Target: conserved protein from Clostridium (possibly one domain of it), MVIENLMKTKLGDSKKSNYFYRLIKNNLDIICRWDIVQIQSYGIEIERQDIFNEKLVDICRDCVKNISPDRYKVHNLLRLLYTKEVSPIHLVDIIGDYVDDYAMDFDKQIKTMAY

Starting design: a nanobody, numbered straight along the chain, QVQLVESGGGLVQAGGSLRLSCAASGRTGRINIMGWFRQAPGKEREIVGAITWSVGPTYYADSVRGRVTISRDYAQNTVYLQMNSLKPEDTAVYYCAALTYLYGGLIGVPADYLYWGQGTQVTVSS

The predicted pose of the binder on its target:
């Protein structure tokens, strides 16, 4: 579910590229003891639409669904990507280390739920 | 960027045991869940069980609970499916699959798993 959507347009001679930077809210299954429990997680989607002579000629999209259960961390990362005008083709490379670092946030939430 | 290779399948008598292995390589730090699925002829792929990659909690489907154990060798990045008291209805192709933080989040949904092994056949004779 998209819960934040930032848009930026880049103009060229006869072409226009619309970039969308989206915060995505997702359900994530975790194993607690020997049962499945759902928690909420937040991810990022970047989409670029290329328009030439007022016709949509290409769409490029990539998504990382489960970055952190902490909305504020993912929001801050989203704003960084927006400010730096990151292309969808670079999304995974740029945020990979953040995803690896933020994996502990899920463990912390599991501990809070299970005691 | 994750490669999964199953091994250990074969023919076994009813009541017997079999251990399947799934060796993982590549960028395995992004794996959330390693799942074991099976697909019998003419049936849809179904979950057998799953293990949390980092710390090891396990889940088992009701149809196999008490007869299977999933474990991980952290040094070898290998997950095992130990199956005991095998029945003819356990005959299927068994797959391991990785659920990553990058893509889907639902443990029982095959479409949410980004990486799949090629499968290994298990045949249980009566």
């Amino acid at each position: 579910m998209v819960i934040e959507n930032l848009m930026k347009t880049k103009l060229g001679d006869s072409k226009k590229s619309n970039y969308f930077y989206r915060l995505i809210k997702n359900n994530l299954d975790i194993i607690c003891r020997w049962d499945i429990v759902q928690i909420q997680s937040y991810g990022i989607e970047i989409e670029r639409q290329d328009i030439f002579n007022e016709k949509l000629v290409d769409i490029c999209r990539d998504c990382v669904k489960n970055i952190s259960p902490d909305r504020y961390k993912v929001h801050n990362l989203l704003r960084l990507l927006y400010t730096k005008e990151v292309s969808p083709i670079h999304l995974v490379d740029i945020i990979g280390d953040y995803v690896d670092d933020y994996a502990m946030d899920f463990d912390k939430q599991i501990k809070t739920m299970a005691y | 960027q994750v490669q999964l290779v199953e091994s250990g399948g074969g023919l076994v008598q009813a009541g017997g045991s079999l251990r399947l292995s799934c060796a993982a390589s590549g960028r395995t730090g992004r794996i959330n869940i390693m799942g074991w699925f099976r697909q019998a002829p003419g049936k849809e792929r179904e979950i057998v069980g799953a293990i949390t990659w980092s710390v090891g909690p396990t889940y088992y489907a009701d149809s196999v609970r008490g007869r299977v154990t999933i474990s991980r060798d952290y040094a070898q990045n290998t997950v095992y499916l130990q199956m005991n008291s095998l029945k003819p209805e356990d005959t299927a192709v068994y797959y391991c699959a990785a659920l990553t933080y990058l893509y889907g989040g639902l443990i029982g949904v095959p479409a949410d798993y980004l990486y799949w092994g090629q499968g290994t056949q298990v045949t249980v004779s009566s």

Every structure and every outcome below is a prediction model's opinion of the interface; none of it was measured in a lab.

### Design 1: G105H/I107H

Both substitutions sit in CDR3. In the starting design, G105 shares a backbone-backbone hydrogen bond with target D29. I107 packs on target D29, I30, I31 and I36, and its backbone also hydrogen-bonds to D29.

The pair is predicted to destabilize the complex severely, so the starting design remains the baseline. The model finds no dependable placement for the binder, so there are no new contacts to read. A likely reason is that two bulkier, more polar side chains suit this close-packed stretch poorly, though the pair can't be separated.

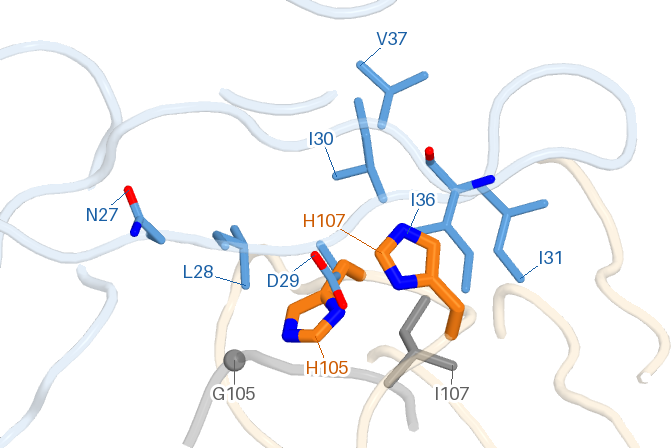
Close-up of G105H/I107H laid onto the earlier design's pose, with the old side chains gray, the new ones orange and target residues including D29, I30, I31 and I36 blue. Throughout, dashed lines are the polar contacts of just the one model drawn; a bond that most other predictions lack is treated as absent in the text.

### Design 2: Y101T/I107M

Y101, in CDR3, packs on target N66 and F106 and makes two hydrogen bonds to N66 through its own backbone. I107 is the residue packed against D29 and the target isoleucines.

The calculation strongly disfavors this design, and the baseline doesn't change. Again the binder has no trustworthy docked position. Threonine lacks the aromatic ring that Y101 lays on F106, which may be part of the problem. Methionine is still hydrophobic, so its share of the blame is unclear.

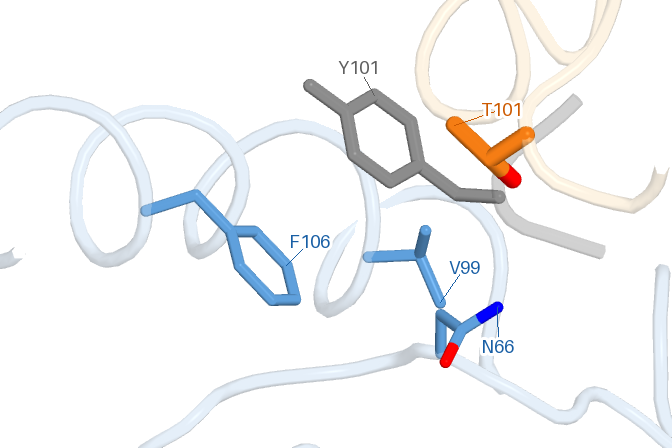
Close-up of Y101T near target residues N66, V99 and F106.

### Design 3: R27H/P57V/G105R

R27, in CDR1, forms a salt bridge with target D100. P57, in CDR2, packs on target I31. G105 has its backbone pairing with D29.

This triple substitution is predicted to bind far worse, and the baseline stays put. The interface can't be modelled with any certainty. Histidine is a weaker partner for an aspartate than arginine is, and arginine is far larger than glycine. Either could contribute, but the design doesn't say which matters more.

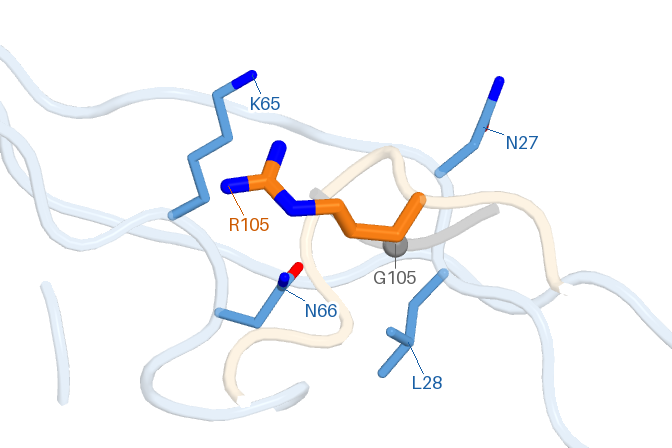
Close-up of G105R laid onto the earlier design's pose, near target residues L28, K65 and N66.

### Design 4: T58W/Y101S

T58, in CDR2, only grazes target I31 and W34. Y101 supplies the aromatic packing on N66 and F106, plus the backbone hydrogen bonds to N66.

A large predicted loss follows, leaving the baseline as it was. No reliable contacts emerge for either new residue. Serine, like threonine before it, removes the ring at 101, which is a plausible cause. The added bulk of tryptophan at 58 could be another.

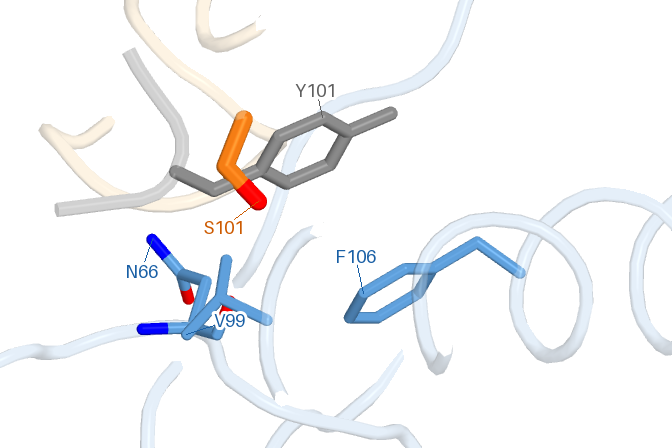
Close-up of Y101S laid onto the earlier design's pose, near target residues N66, V99 and F106.

### Design 5: I33F/S54Y/I107S

I33, in CDR1, packs on target I31. S54, in CDR2, sits at the edge of target D107. I107 covers D29, I30, I31 and I36.

The model rates this design as much less stable than the baseline, which is kept. It can't place the binder with confidence. Serine puts a small polar group where a hydrophobic one faced the target's isoleucines, a reasonable suspect, but two larger aromatics arrive at the same time.

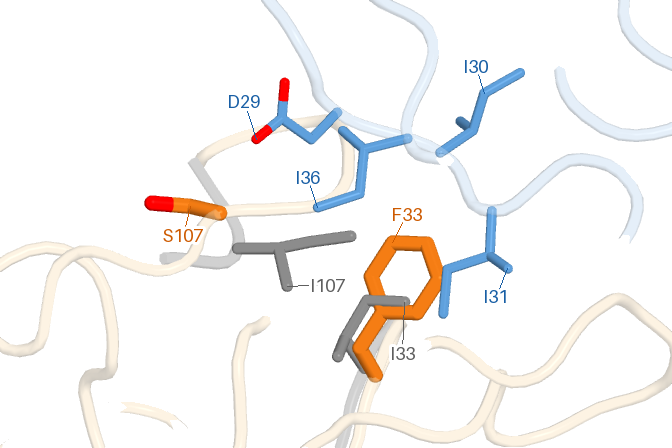
Close-up of I33F and I107S laid onto the earlier design's pose, near target residues D29, I30, I31 and I36.

### Design 6: Y101F/Y103H

Y101 is the ring on N66 and F106. Y103, also in CDR3, makes only slight contact with target K65.

Predicted binding is essentially unchanged, and the baseline is retained. F101 still packs on N66 and F106, adds A103, and keeps the backbone-backbone hydrogen bond with N66, though the second backbone bond disappears. H103 just brushes N66. Keeping an aromatic ring at 101 probably explains why so little changes.

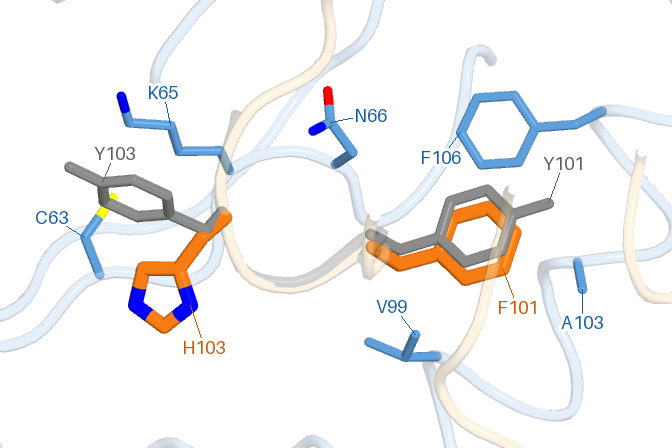
Close-up of Y101F/Y103H near target residues K65, N66, A103 and F106.

### Design 7: G105E

This is a single substitution, so position 105 stands alone. Its glycine has a backbone-backbone hydrogen bond with target D29.

The complex is predicted to be heavily destabilized, and the baseline holds. The binder no longer has a settled position on the target. Glutamate brings both bulk and a negative charge close to D29, also negative, so crowding and repulsion are both plausible.

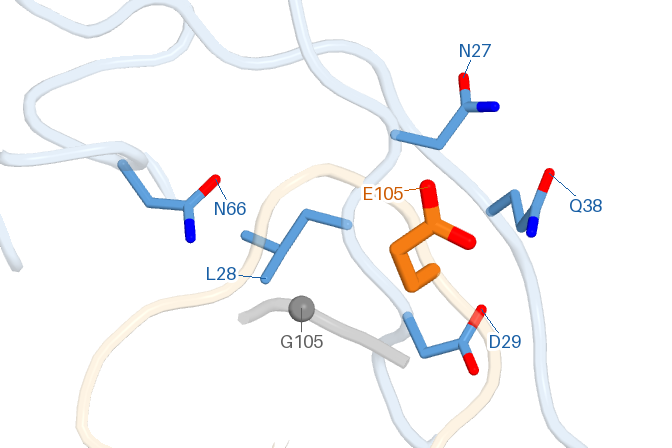
Close-up of G105E laid onto the earlier design's pose, near target residues L28, D29, Q38 and N66.

### Design 8: Y103K/G104S/L106P

All three residues are in CDR3 and touch the target lightly: Y103 meets K65, G104 meets N66, and L106 meets N27, D29 and Q38.

The design is predicted to bind worse, a plain loss rather than a collapse, and is not carried forward. The binder shifts to a different pose. K103 now hydrogen-bonds to D29 through its backbone, S104 skims I36, V37 and Q38, and P106 skims W34, D35 and I36. Changing glycine and adding proline both alter loop flexibility, which may drive the shift.

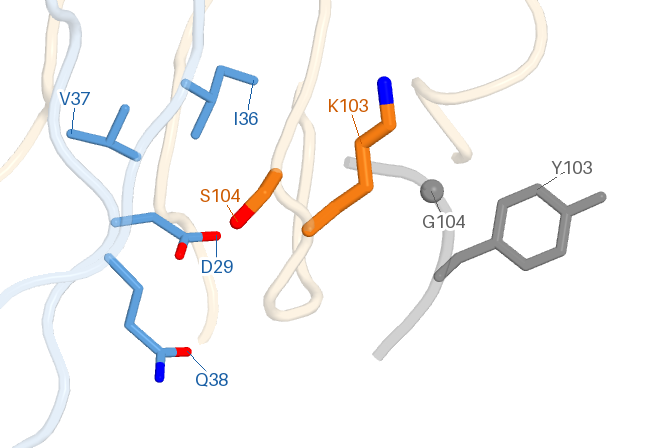
Close-up of Y103K and G104S in the new pose, with the old binder laid onto it, near target residues D29, I36, V37 and Q38.

### Design 9: S54A/G104Y/G105P

S54 lies beside target D107, G104 beside N66, and G105 pairs with D29 through its backbone.

The calculation disfavors this combination by a wide margin, so the baseline is still the starting design. No contact can be assigned with confidence. Proline has no backbone NH to offer and is bulkier than glycine, while tyrosine adds a large ring next door. Their effects can't be told apart.

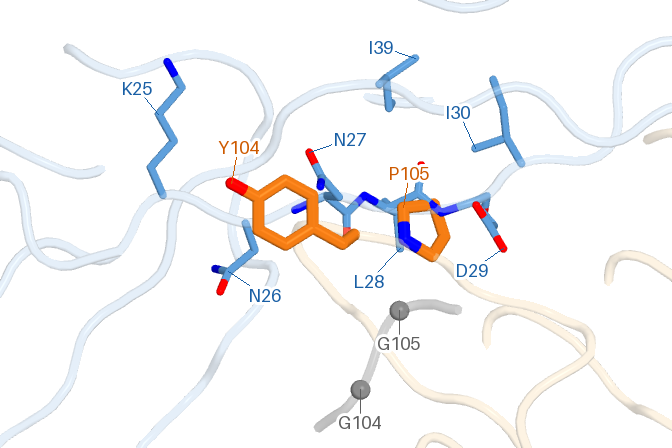
Close-up of G104Y/G105P laid onto the earlier design's pose, near target residues N26, N27, L28 and D29.

### Design 10: L102I

L102, in CDR3, packs on target V64 and has a backbone-backbone hydrogen bond with K65.

This single substitution is predicted to stabilize the complex, and L102I joins the baseline. I102 keeps both contacts, while R30 elsewhere loses its salt bridge with D100. The listed contacts therefore don't explain the gain. A slightly better fit of the branched side chain is possible, but unproven.

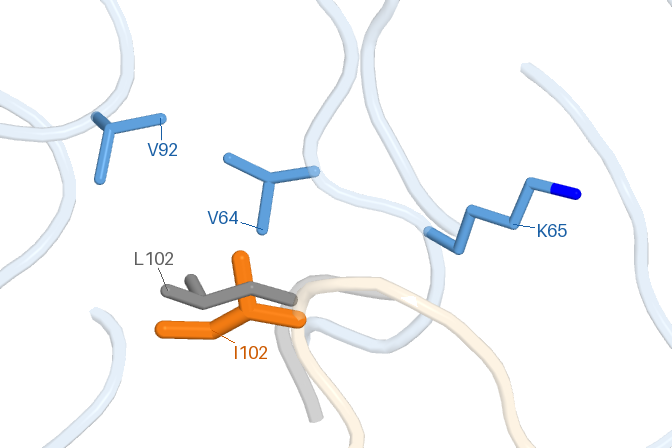
Close-up of L102I near target residues V64, K65 and V92.

### Design 11: I33V

I33 packs on target I31, and here it changes alone.

The model predicts much worse binding, so the L102I design stays the baseline. V33 has no lasting contact with the target. Valine is one carbon shorter, so lost reach toward I31 is a fair guess, although the size of the drop is surprising for so small a change.

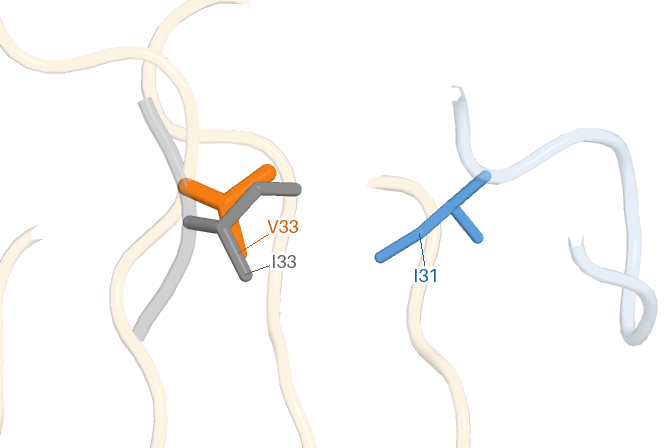
Close-up of I33V near target residue I31.

### Design 12: R30F/T52Q/L106N

In the current baseline, R30 has only light contact with target V92, T52 in CDR2 has only light contact with I31, and L106 packs on N27.

The trio is favored by the calculation and becomes the new baseline. F30 packs on V92, I95, G96 and V99. Q52 packs on I30 and I110, and its side chain hydrogen-bonds to the backbone of I31. N106 touches D29 only lightly. Elsewhere, N32 and S54 gain hydrogen bonds and V55 packs on D107, but G105 loses its backbone bond with D29. More hydrophobic contact at 30 probably helps, but the credit is shared.

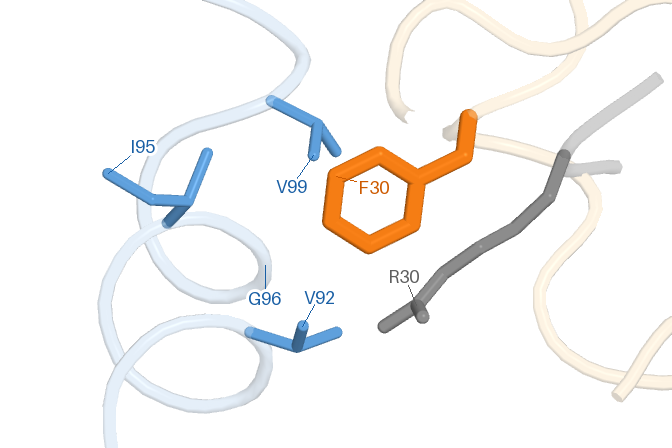
Close-up of R30F near target residues V92, I95, G96 and V99.

### Design 13: T58Y/I107T

T58 still grazes I31 and W34, and I107 still packs on D29, I30, I31 and I36.

This design is predicted to lose a great deal of stability, and the baseline is untouched. The binding mode becomes too uncertain to interpret. Threonine is more polar than isoleucine, which may suit this hydrophobic surface badly; the larger ring at 58 may also interfere.

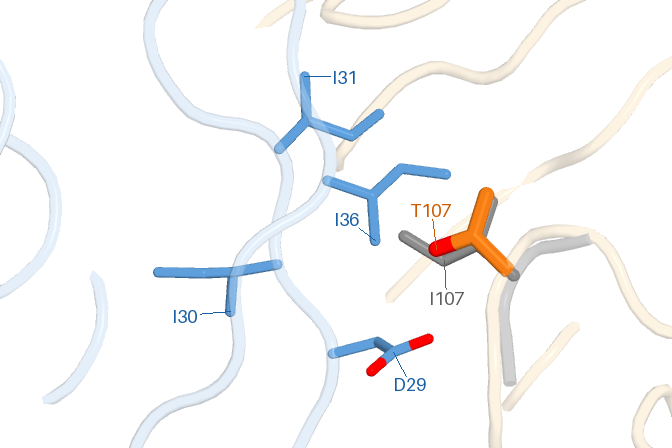
Close-up of I107T laid onto the earlier design's pose, near target residues D29, I30, I31 and I36.

### Design 14: M34I

M34, in CDR1, has no consistent contact with the target.

The prediction hardly moves, and the baseline keeps its methionine. I34 doesn't reach the target either. Swapping one hydrophobic residue for another away from the interface would be expected to matter little.

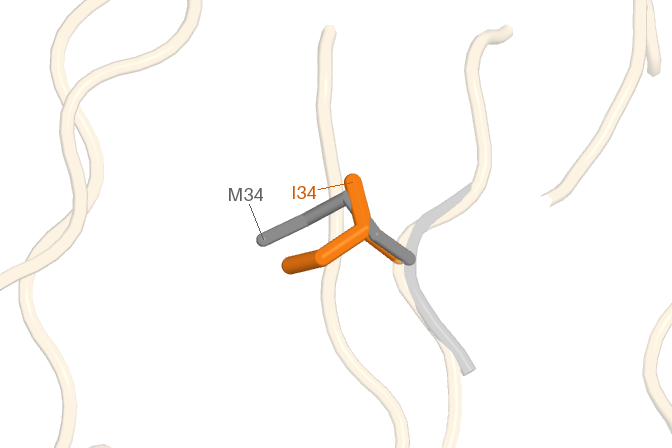
Close-up of M34I, with no target residue close enough to be drawn.

### Design 15: G29T/I107L

G29, in CDR1, lightly touches target V99. I107 makes its usual contacts with D29 and the three isoleucines.

The pair is predicted to bind worse, though not drastically, and the baseline survives. T29 now packs on V99. L107 keeps the backbone hydrogen bond to D29 and the packing on I31 and I36, but no longer packs on D29 or I30. That poorer fit of leucine may outweigh the gain at 29.

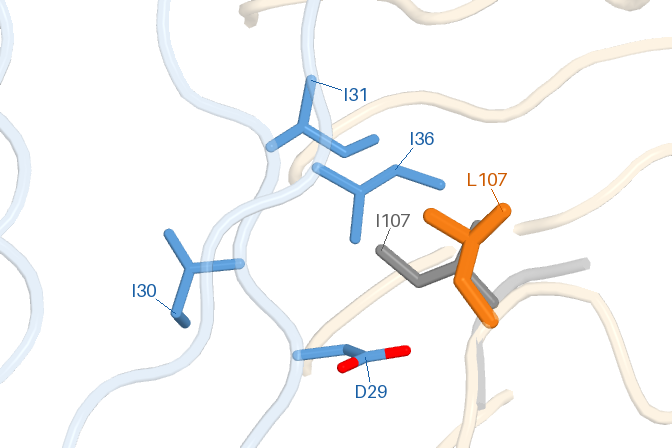
Close-up of I107L near target residues D29, I30, I31 and I36.

### Design 16: F30W/I107A

F30 packs on target V92, I95, G96 and V99. I107 packs on D29, I30, I31 and I36, with its backbone bonded to D29.

The complex is predicted to be more stable, and both substitutions enter the baseline. W30 packs on V92, G96 and V99, and its side chain adds a hydrogen bond to the backbone of G96. A107 keeps the backbone bond to D29 but packs only on D29 and I36. R27 now bridges D97 and D100 instead of D93, and I33 also packs on I30. Tryptophan's added polar contact may offset the packing lost at 107, but the two changes aren't separated.

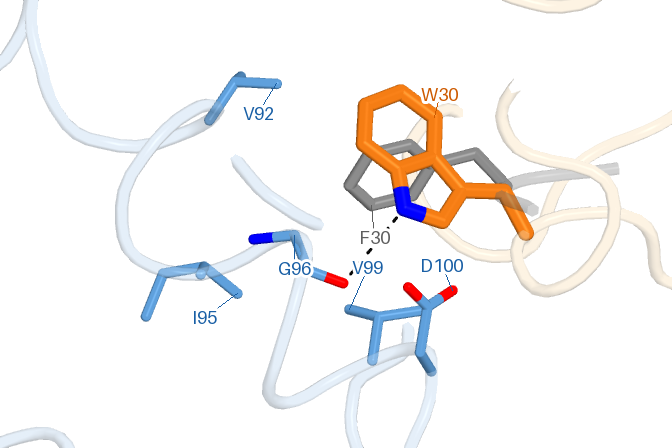
Close-up of F30W near target residues V92, G96, V99 and D100.

This last baseline is the best design overall, predicted to bind far better than the start. It carries R30W, T52Q, L102I, L106N and I107A: QVQLVESGGGLVQAGGSLRLSCAASGRTGWINIMGWFRQAPGKEREIVGAIQWSVGPTYYADSVRGRVTISRDYAQNTVYLQMNSLKPEDTAVYYCAALTYIYGGNAGVPADYLYWGQGTQVTVSS

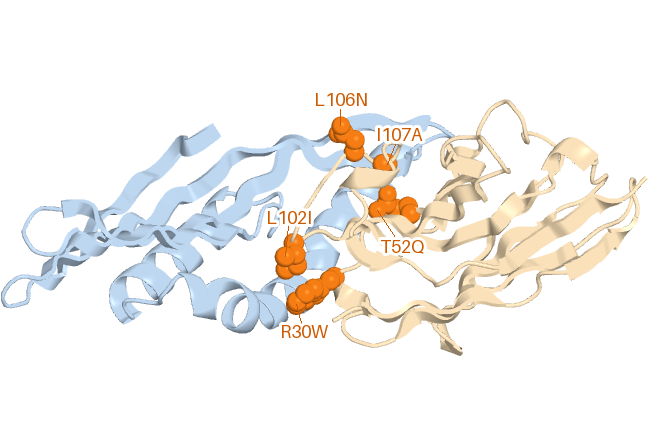
The whole final complex, with the target pale blue, the binder pale orange, and the side chains that differ from the start shown as orange spheres.

### What this target wants from a binder

The predictions favor a large aromatic at 30, over target V92, G96 and V99, with R27 kept positive beside the acidic D97 and D100. Both gains at 30 came with other substitutions.

Keep isoleucine at 33: valine alone is predicted to be very costly. Isoleucine at 102 is the one gain isolated to a single change. At 101, keep an aromatic; phenylalanine is tolerated alongside Y103H, while both designs with small polar residues there fail badly in the model.

Keep glycine at 105. Glutamate alone is strongly disfavored, and histidine, arginine and proline fare no better in combinations. The D29 backbone bond may not be the reason, since a better design loses it.

At 107, small and hydrophobic looks acceptable, as alanine appears in the best design. Avoid histidine, serine and threonine, with the caution that each was tried alongside other changes. In CDR2, glutamine at 52 and serine at 54 offer useful polar contacts to I31 and D107, while large aromatics at 58 appear only in designs predicted to do much worse.